Q: The target is a helix-turn-helix domain from Providencia, with this sequence: MKNSLISDLAASKLKELRVSHGYKIHDMAIKLNKSDQQLFRYEKGVNKIDLDTIINYLEVLKIDINHFFSELYSEIKRIENQSERNECYVDDCSQVELSH

The binder is a nanobody, with both chains numbered sequentially as shown, and it starts as: QVQLVESGGALVQPGGSLRLSCAASGFTFSTYSFRWYRQAPGKEREWVAAITRGGSFKTYEDSVKGRFTISRDDARNTVYLQMNSLKPEDTAVYYCAAQEFDYSGRYRVSDDKDHWGQGTQVTVSS

Structure prediction before any mutation:
């Protein structure tokens, strides 16, 4: 969060969905009323993607917004769990307090 | 090096079913999303279905919705296309394509390079 991880993950997931729907960056940029360079920078995490752009992107792709953010949250939890897993036993990571 | 090998194509009657497989090797399967394309004789290659990393999103071309199901088995490094209620217009060479998306390293440039298999022939004919 302090390093914009959530917005970077959102932009990367949107790029994956764009590619999965067969849109080239130019085609998507036109639909979003953005330049190719603006969209490229969002997708690379060079520019922090804003909520309105995320929502418009999802509407163009016809992706359920609730589903997208649910999956985004799941991905964040996987990344956090992977970091904690490297430092604790598998069977207790979700319940482990720092006192262990 | 990335290798994709499709299999399962066959001759089938209208209304029948087939399951295509795309076996992947030479890379970390879990960081890739996969797509199926098809190309009928004399036509351009068209997108059919896609599955994102972890299977979180599955998307389909309108004419195959409800009949085709894409899935992935990360343990077997394989992507599947289950095709039900097949029609003659589904006759084509089916291709598997893959592209990497690595969220863990944001400095890592996503490789725009698609990797393609050789294709498998599906023929729907009485």
């Amino acid at each position: 969060m302090k390093n914009s991880l959530i917005s970077d993950l959102a932009a990367s997931k949107l790029k994956e969905l764009r590619v999965s729907h067969g849109y080239k960056i130019h085609d998507m940029a036109i639909k979003l009323n953005k330049s190719d360079q603006q969209l490229f920078r969002y997708e690379k995490g060079v520019n922090k993607i804003d909520l309105d752009t995320i929502i418009n992107y999802l509407e163009v792709l016809k992706i359920d917004i609730n589903h997208f953010f649910s999956e985004l949250y799941s991905e964040i939890k996987r990344i956090e769990n992977q970091s904690e897993r490297n430092e604790c036993y598998v069977d207790d990571c979700s319940q482990v307090e720092l006192s262990h | 090096q990335v290798q994709l090998v499709e299999s399962g194509g066959a001759l089938v009657q209208p209304g029948g079913s087939l399951r295509l497989s795309c076996a992947a090797s030479g890379f970390t399967f879990s960081t890739y999303s996969f797509r199926w394309y098809r190309q009928a004789p004399g036509k351009e290659r068209e997108w059919v279905a896609a599955i994102t990393r972890g299977g979180s999103f599955k998307t389909y071309e309108d004419s195959v919705k409800g009949r085709f199901t894409i899935s992935r088995d990360d343990a077997r490094n394989t992507v599947y296309l289950q095709m039900n209620s097949l029609k003659p217009e589904d006759t084509a060479v089916y291709y598997c394509a893959a592209q990497e998306f690595d969220y863990s390293g944001r400095y890592r440039v996503s490789d725009d390079k698609d990797h393609w298999g050789q294709g498998t022939q599906v023929t729907v004919s009485s």

Where does it sit on the target?

A: On a mostly helical surface. CDR1 lies against target E16, V19 and S20, CDR2 reaches from that helix across to target H67 and E71, and CDR3 covers the stretch around target S12 and K15. All structures and binding changes here are computed predictions, not laboratory measurements.

Q: Each round is compared with the reference, the best design so far. What does the binder mutation F57H do?

A: It is expected to reduce affinity. In CDR2, F57 nestles among target L17, I63, H67, F68 and E71, a largely hydrophobic patch. Histidine is smaller and more polar, so it probably suits that patch less well, though the variant cannot be placed reliably enough to tell.

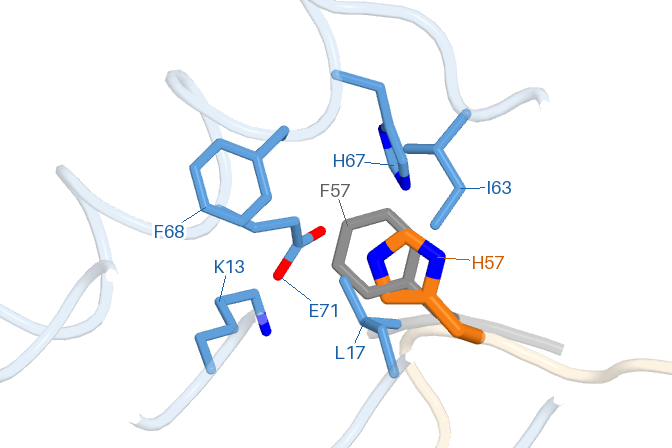
F57H is shown with the old side chain in gray, the new one in orange, and target residues including L17, I63 and F68 in blue. Here and below, any dashes link polar atoms that lie close in one sampled model; only those that persist from model to model count as bonds in the text.

Q: What about T59V, also in CDR2?

A: Predicted affinity is much higher, and this becomes the reference. T59 touches target H21, whereas valine rests against both S20 and H21. The two side chains have nearly the same shape, so replacing a hydroxyl with a methyl likely improves nonpolar contact without demanding more room.

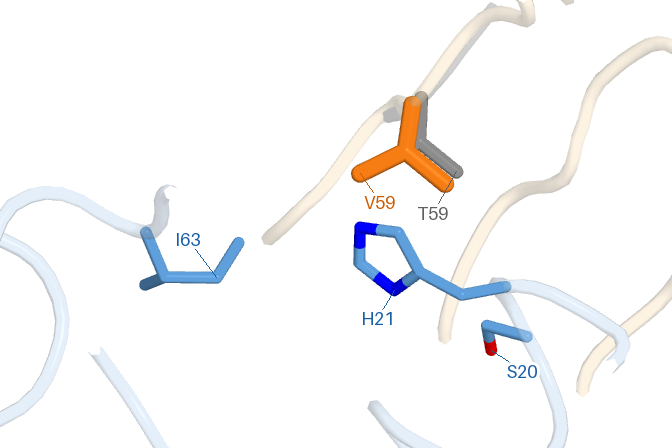
T59V appears beside target S20, H21 and I63.

Q: And R53T together with V59T?

A: The pair is predicted to destabilize the complex, so neither is kept. In CDR2, T53 retains arginine's backbone hydrogen bond and packing with target E16 and adds further hydrogen bonding to it. Position 59 loses target S20. In CDR3, Y103 trades contact with target E75 for a hydrogen bond to the target S12 backbone, and Y107 reaches target L5 and L9. Undoing the helpful valine is the likely cost, but this round does not separate the mutations.

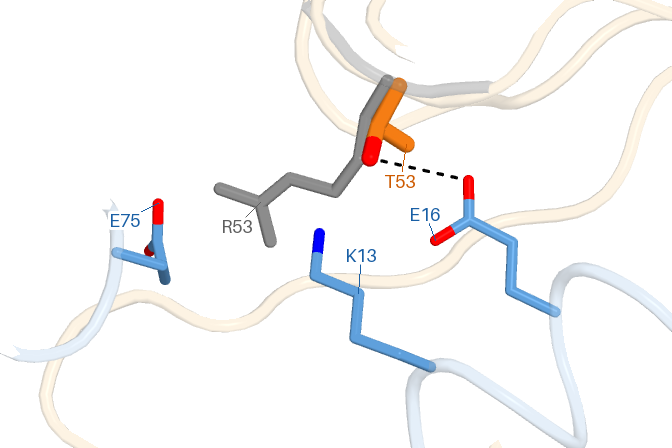
R53T is drawn with target K13, E16 and E75.

Q: How does Y107D fare?

A: Predicted affinity is essentially unchanged, and the reference stays. Neither tyrosine nor aspartate at this CDR3 position keeps a consistent contact with the target, which may be why such different chemistry matters so little.

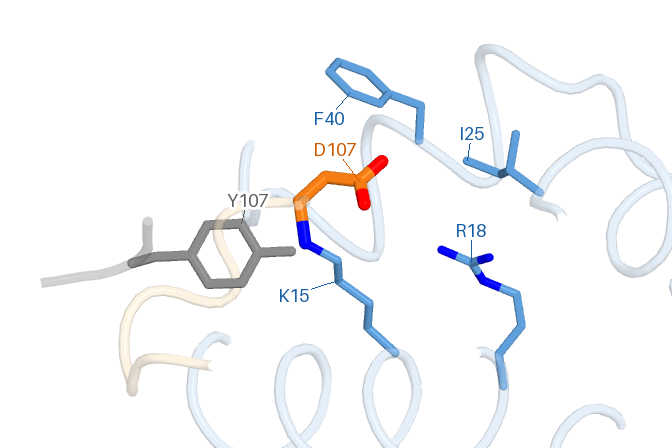
Y107D is shown with target K15, R18, I25 and F40, the old binder overlaid on the new pose.

Q: What happens with F57L?

A: The nanobody is predicted to bind much more weakly, and its placement becomes uncertain. Leucine is hydrophobic, but that alone seems insufficient: the patch around target L17, I63 and F68 may need phenylalanine's broad, flat ring.

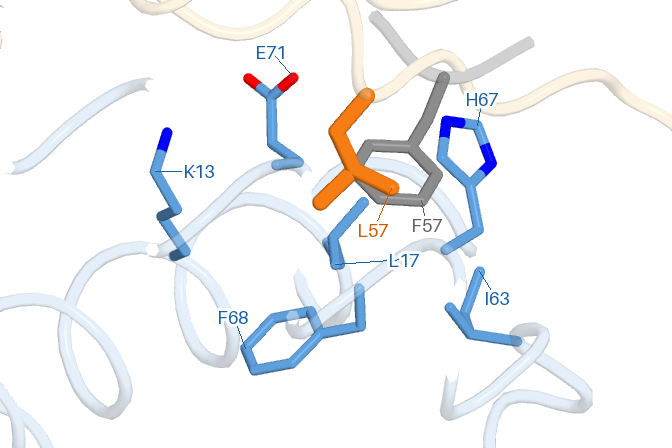
F57L appears with target L17, I63, H67, F68 and E71.

Q: Suppose R35W, in CDR1, is combined with V59Q?

A: The predicted effect is strongly negative. W35 touches target V19 and S20 as arginine does, while Q59 hydrogen-bonds to target H21 but leaves S20. Framework W47 loses its packing and hydrogen bond with target S20, and binder S33 loses target E16. New CDR3 contacts, including a salt bridge from D111 to target R18, apparently cannot compensate. Either larger side chain could be crowding the area around target S20.

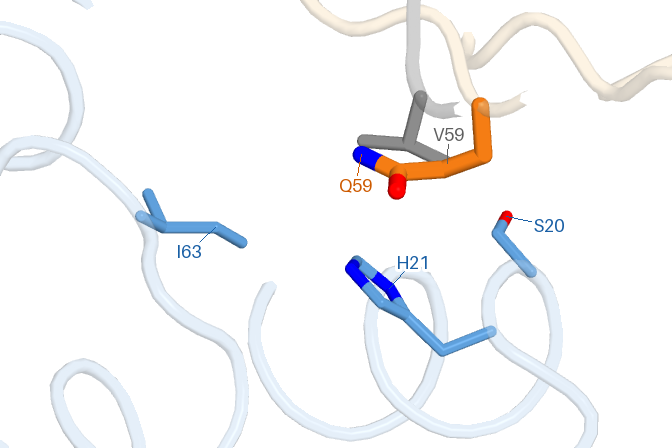
V59Q is drawn beside target S20, H21 and I63.

Q: What does F57W give?

A: Lower predicted affinity. Tryptophan meets the same target residues as phenylalanine, but neighboring binder S56 loses its backbone hydrogen bond to target H67. The larger ring may fit only by nudging the loop, and F57 stays.

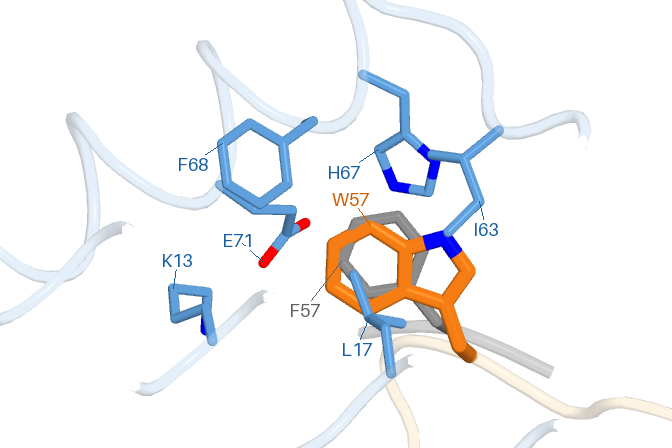
F57W is shown among target L17, I63, H67, F68 and E71.

Q: How about R53T with R108F?

A: This combination is expected to enhance affinity, and both mutations join V59 in the reference. R108, in CDR3, has no lasting target contact, whereas F108 lies against target L5, D8, L9, S12 and I79. T53 again adds hydrogen bonding to target E16. Elsewhere in the binder, Q99 reaches target V19, Y103 hydrogen-bonds to the target S12 backbone, and S110 to target K15. A ring covering leucine and isoleucine side chains is a plausible source of the gain, but neither mutation is assessed alone.

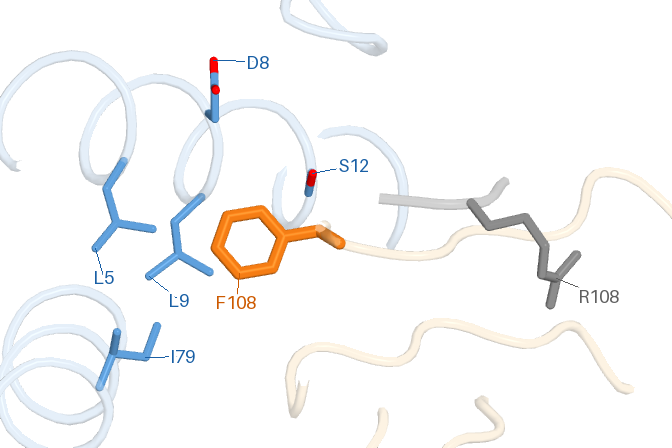
R108F appears with target L5, D8, L9, S12 and I79, the old binder superimposed on the new pose.

Q: What comes of S56L plus F57N?

A: They are predicted to destabilize the complex severely. In the reference, S56 bonds through its backbone to target H67 and touches E71, beside the patch that binder F57 fills. Neither replacement holds on to the target, the nanobody shifts, and contacts with target V19 and S20 are lost. Polar asparagine probably suits the patch poorly, though the leucine may contribute.

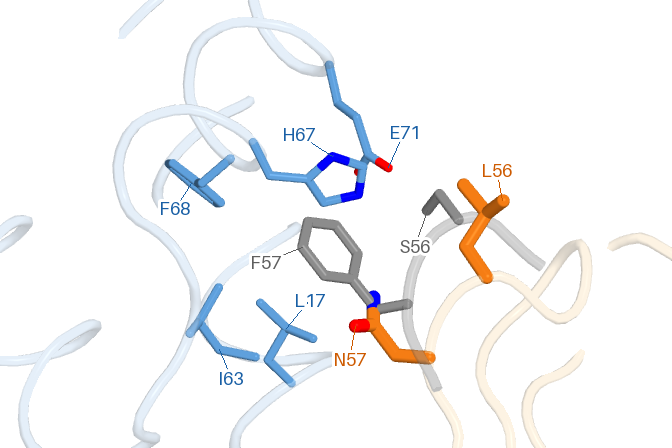
S56L and F57N are drawn with target L17, I63, H67, F68 and E71.

Q: And S33T with F101V?

A: Predicted affinity is far lower. S33 in CDR1 touches target E16, and F101 in CDR3 spreads over target K15, E16 and V19. Valine may be too short to cover that surface, or threonine's extra methyl may crowd it; the variant has no dependable structure to settle the question.

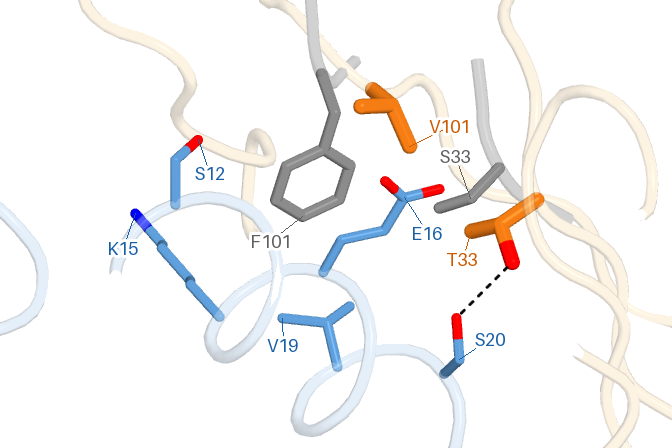
S33T and F101V appear near target K15, E16, V19 and S20.

Q: What about Q99I with F101M?

A: These CDR3 mutations are expected to reduce affinity sharply. Both original residues lean on target V19, and with them replaced the binding geometry is unclear. Flexible methionine may be a poor substitute for a rigid ring, but branched isoleucine could also disturb the loop.

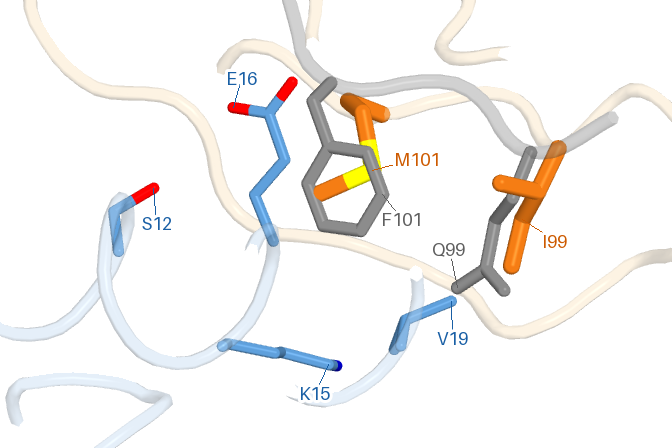
Q99I and F101M are shown with target S12, K15, E16 and V19.

Q: What is the effect of S56P?

A: The predicted effect is negative, and large. Proline still touches target E71, but the backbone hydrogen bond to target H67 disappears. Binder F57 also loses target F68 and binder Q99 loses target V19, although binder D112 gains a salt bridge to target K44. Proline lacks an amide hydrogen and restricts the backbone, so it probably distorts this part of CDR2.

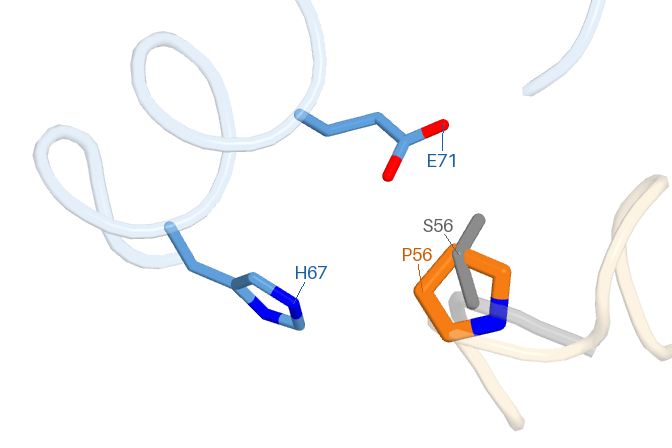
S56P is drawn beside target H67 and E71.

Q: And F101W on its own?

A: That variant is predicted to bind more weakly. Tryptophan still covers target K15, E16 and V19, but packing is lost between binder V59 and target S20, binder Q99 and target V19, and binder S110 and target K15. Its extra bulk may loosen the surrounding fit.

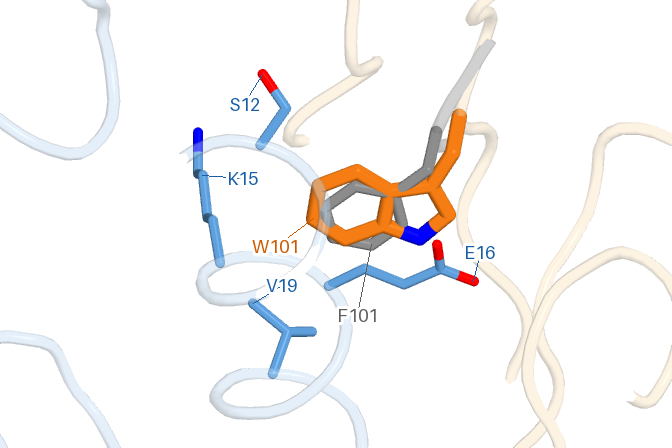
F101W appears with target S12, K15, E16 and V19.

Q: How do T53Y and F101S do together?

A: Predicted affinity is much lower, and no trustworthy arrangement of the complex emerges. Both original residues contact target E16. Serine removes the ring covering that part of the helix, while tyrosine puts a large ring where a compact hydrogen-bonding group sits. Either could be responsible.

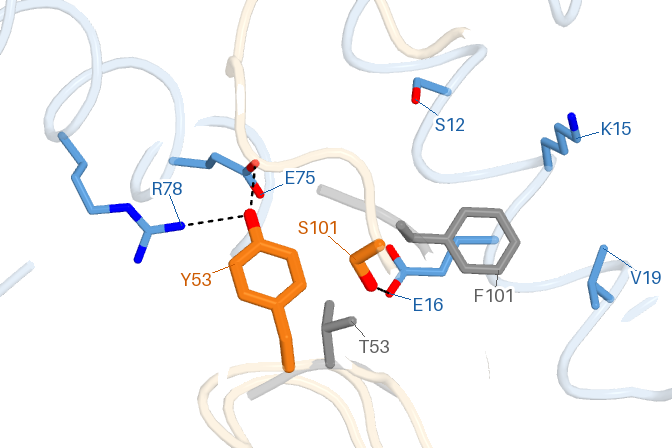
T53Y and F101S are shown with target residues including K15, E16, V19 and E75.

Q: What about A50H with F108H?

A: The pair is predicted to destabilize the complex greatly. The nanobody adopts a different pose: position 50 in CDR2 leaves target S20 and hydrogen-bonds to target Q82, while H108 finds no stable partner. Histidine may be too large for alanine's space, too polar for the patch around target L5, L9 and I79, or both.

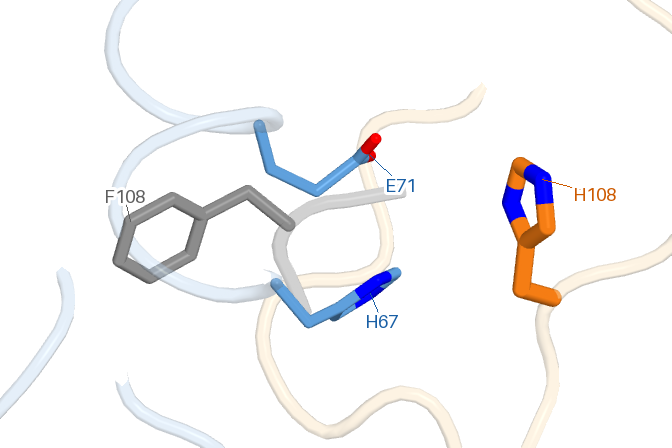
F108H is drawn with target H67 and E71, the old binder overlaid on the new pose.

Q: What does T52K do?

A: It is expected to reduce affinity substantially. T52, in CDR2, sits against target E16. Lysine might seem a natural partner for glutamate, but the variant cannot be positioned with any certainty. Perhaps there is no room for so long a side chain, whatever its charge.

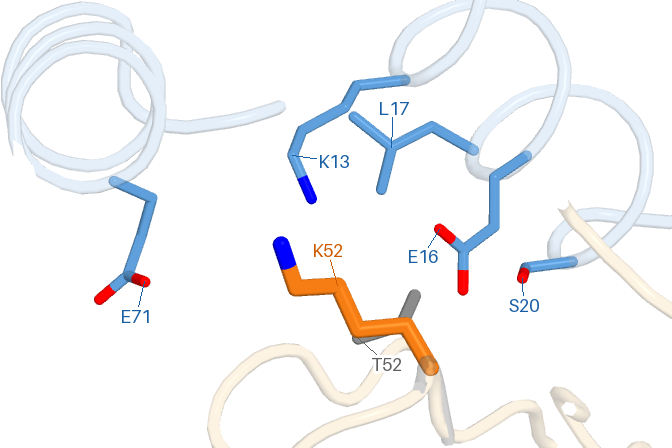
T52K appears with target K13, E16, L17, S20 and E71, the variant superimposed on the earlier design's pose.

Q: And T53H?

A: The nanobody is predicted to bind far more weakly. Histidine keeps the hydrogen bonding to target E16 but loses threonine's close packing there. Binder F108 also loses target D8, and binder S110 no longer rests against target K15. A poorer fit is plausible, though these modest changes do not fully explain so large a drop.

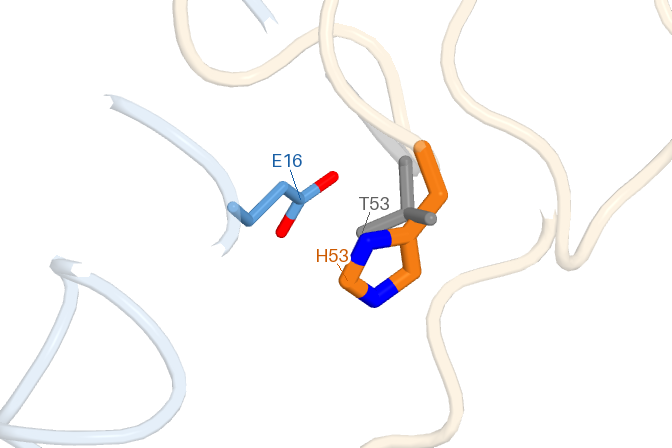
T53H is shown beside target E16.

Q: Which design comes out best overall?

A: The one carrying R53T, T59V and R108F. Its predicted affinity is much higher than the starting design's, and its interface is modelled with confidence. Its sequence is: QVQLVESGGALVQPGGSLRLSCAASGFTFSTYSFRWYRQAPGKEREWVAAITTGGSFKVYEDSVKGRFTISRDDARNTVYLQMNSLKPEDTAVYYCAAQEFDYSGRYFVSDDKDHWGQGTQVTVSS

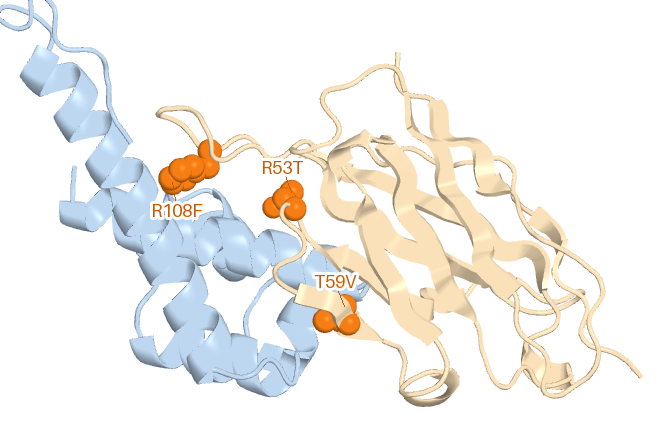
The whole final complex shows the target in pale blue and the binder in pale orange, with side chains that differ from the start as orange spheres.

Q: So what does this target want from a binder?

A: The predictions favor phenylalanine at binder position 57, against target L17, I63 and F68, and at 101, across target K15, E16 and V19. Even tryptophan falls short at both. They also favor F108 over target L5, L9 and I79 together with T53 at target E16, a gain seen only as a pair.

Between the rings, the preference is for compact side chains: binder V59 at target S20 and H21, binder T52 and T53 at target E16, and binder S56 with its backbone free to bond to target H67. In the modelled interface, binder W47, Y103 and D112 add polar links to target S20, E16 and K15 respectively, though no round mutates them.

The predictions argue against removing the rings, putting proline at 56, or adding bulk near target E16 and S20, even when a new hydrogen bond or salt bridge comes with the change.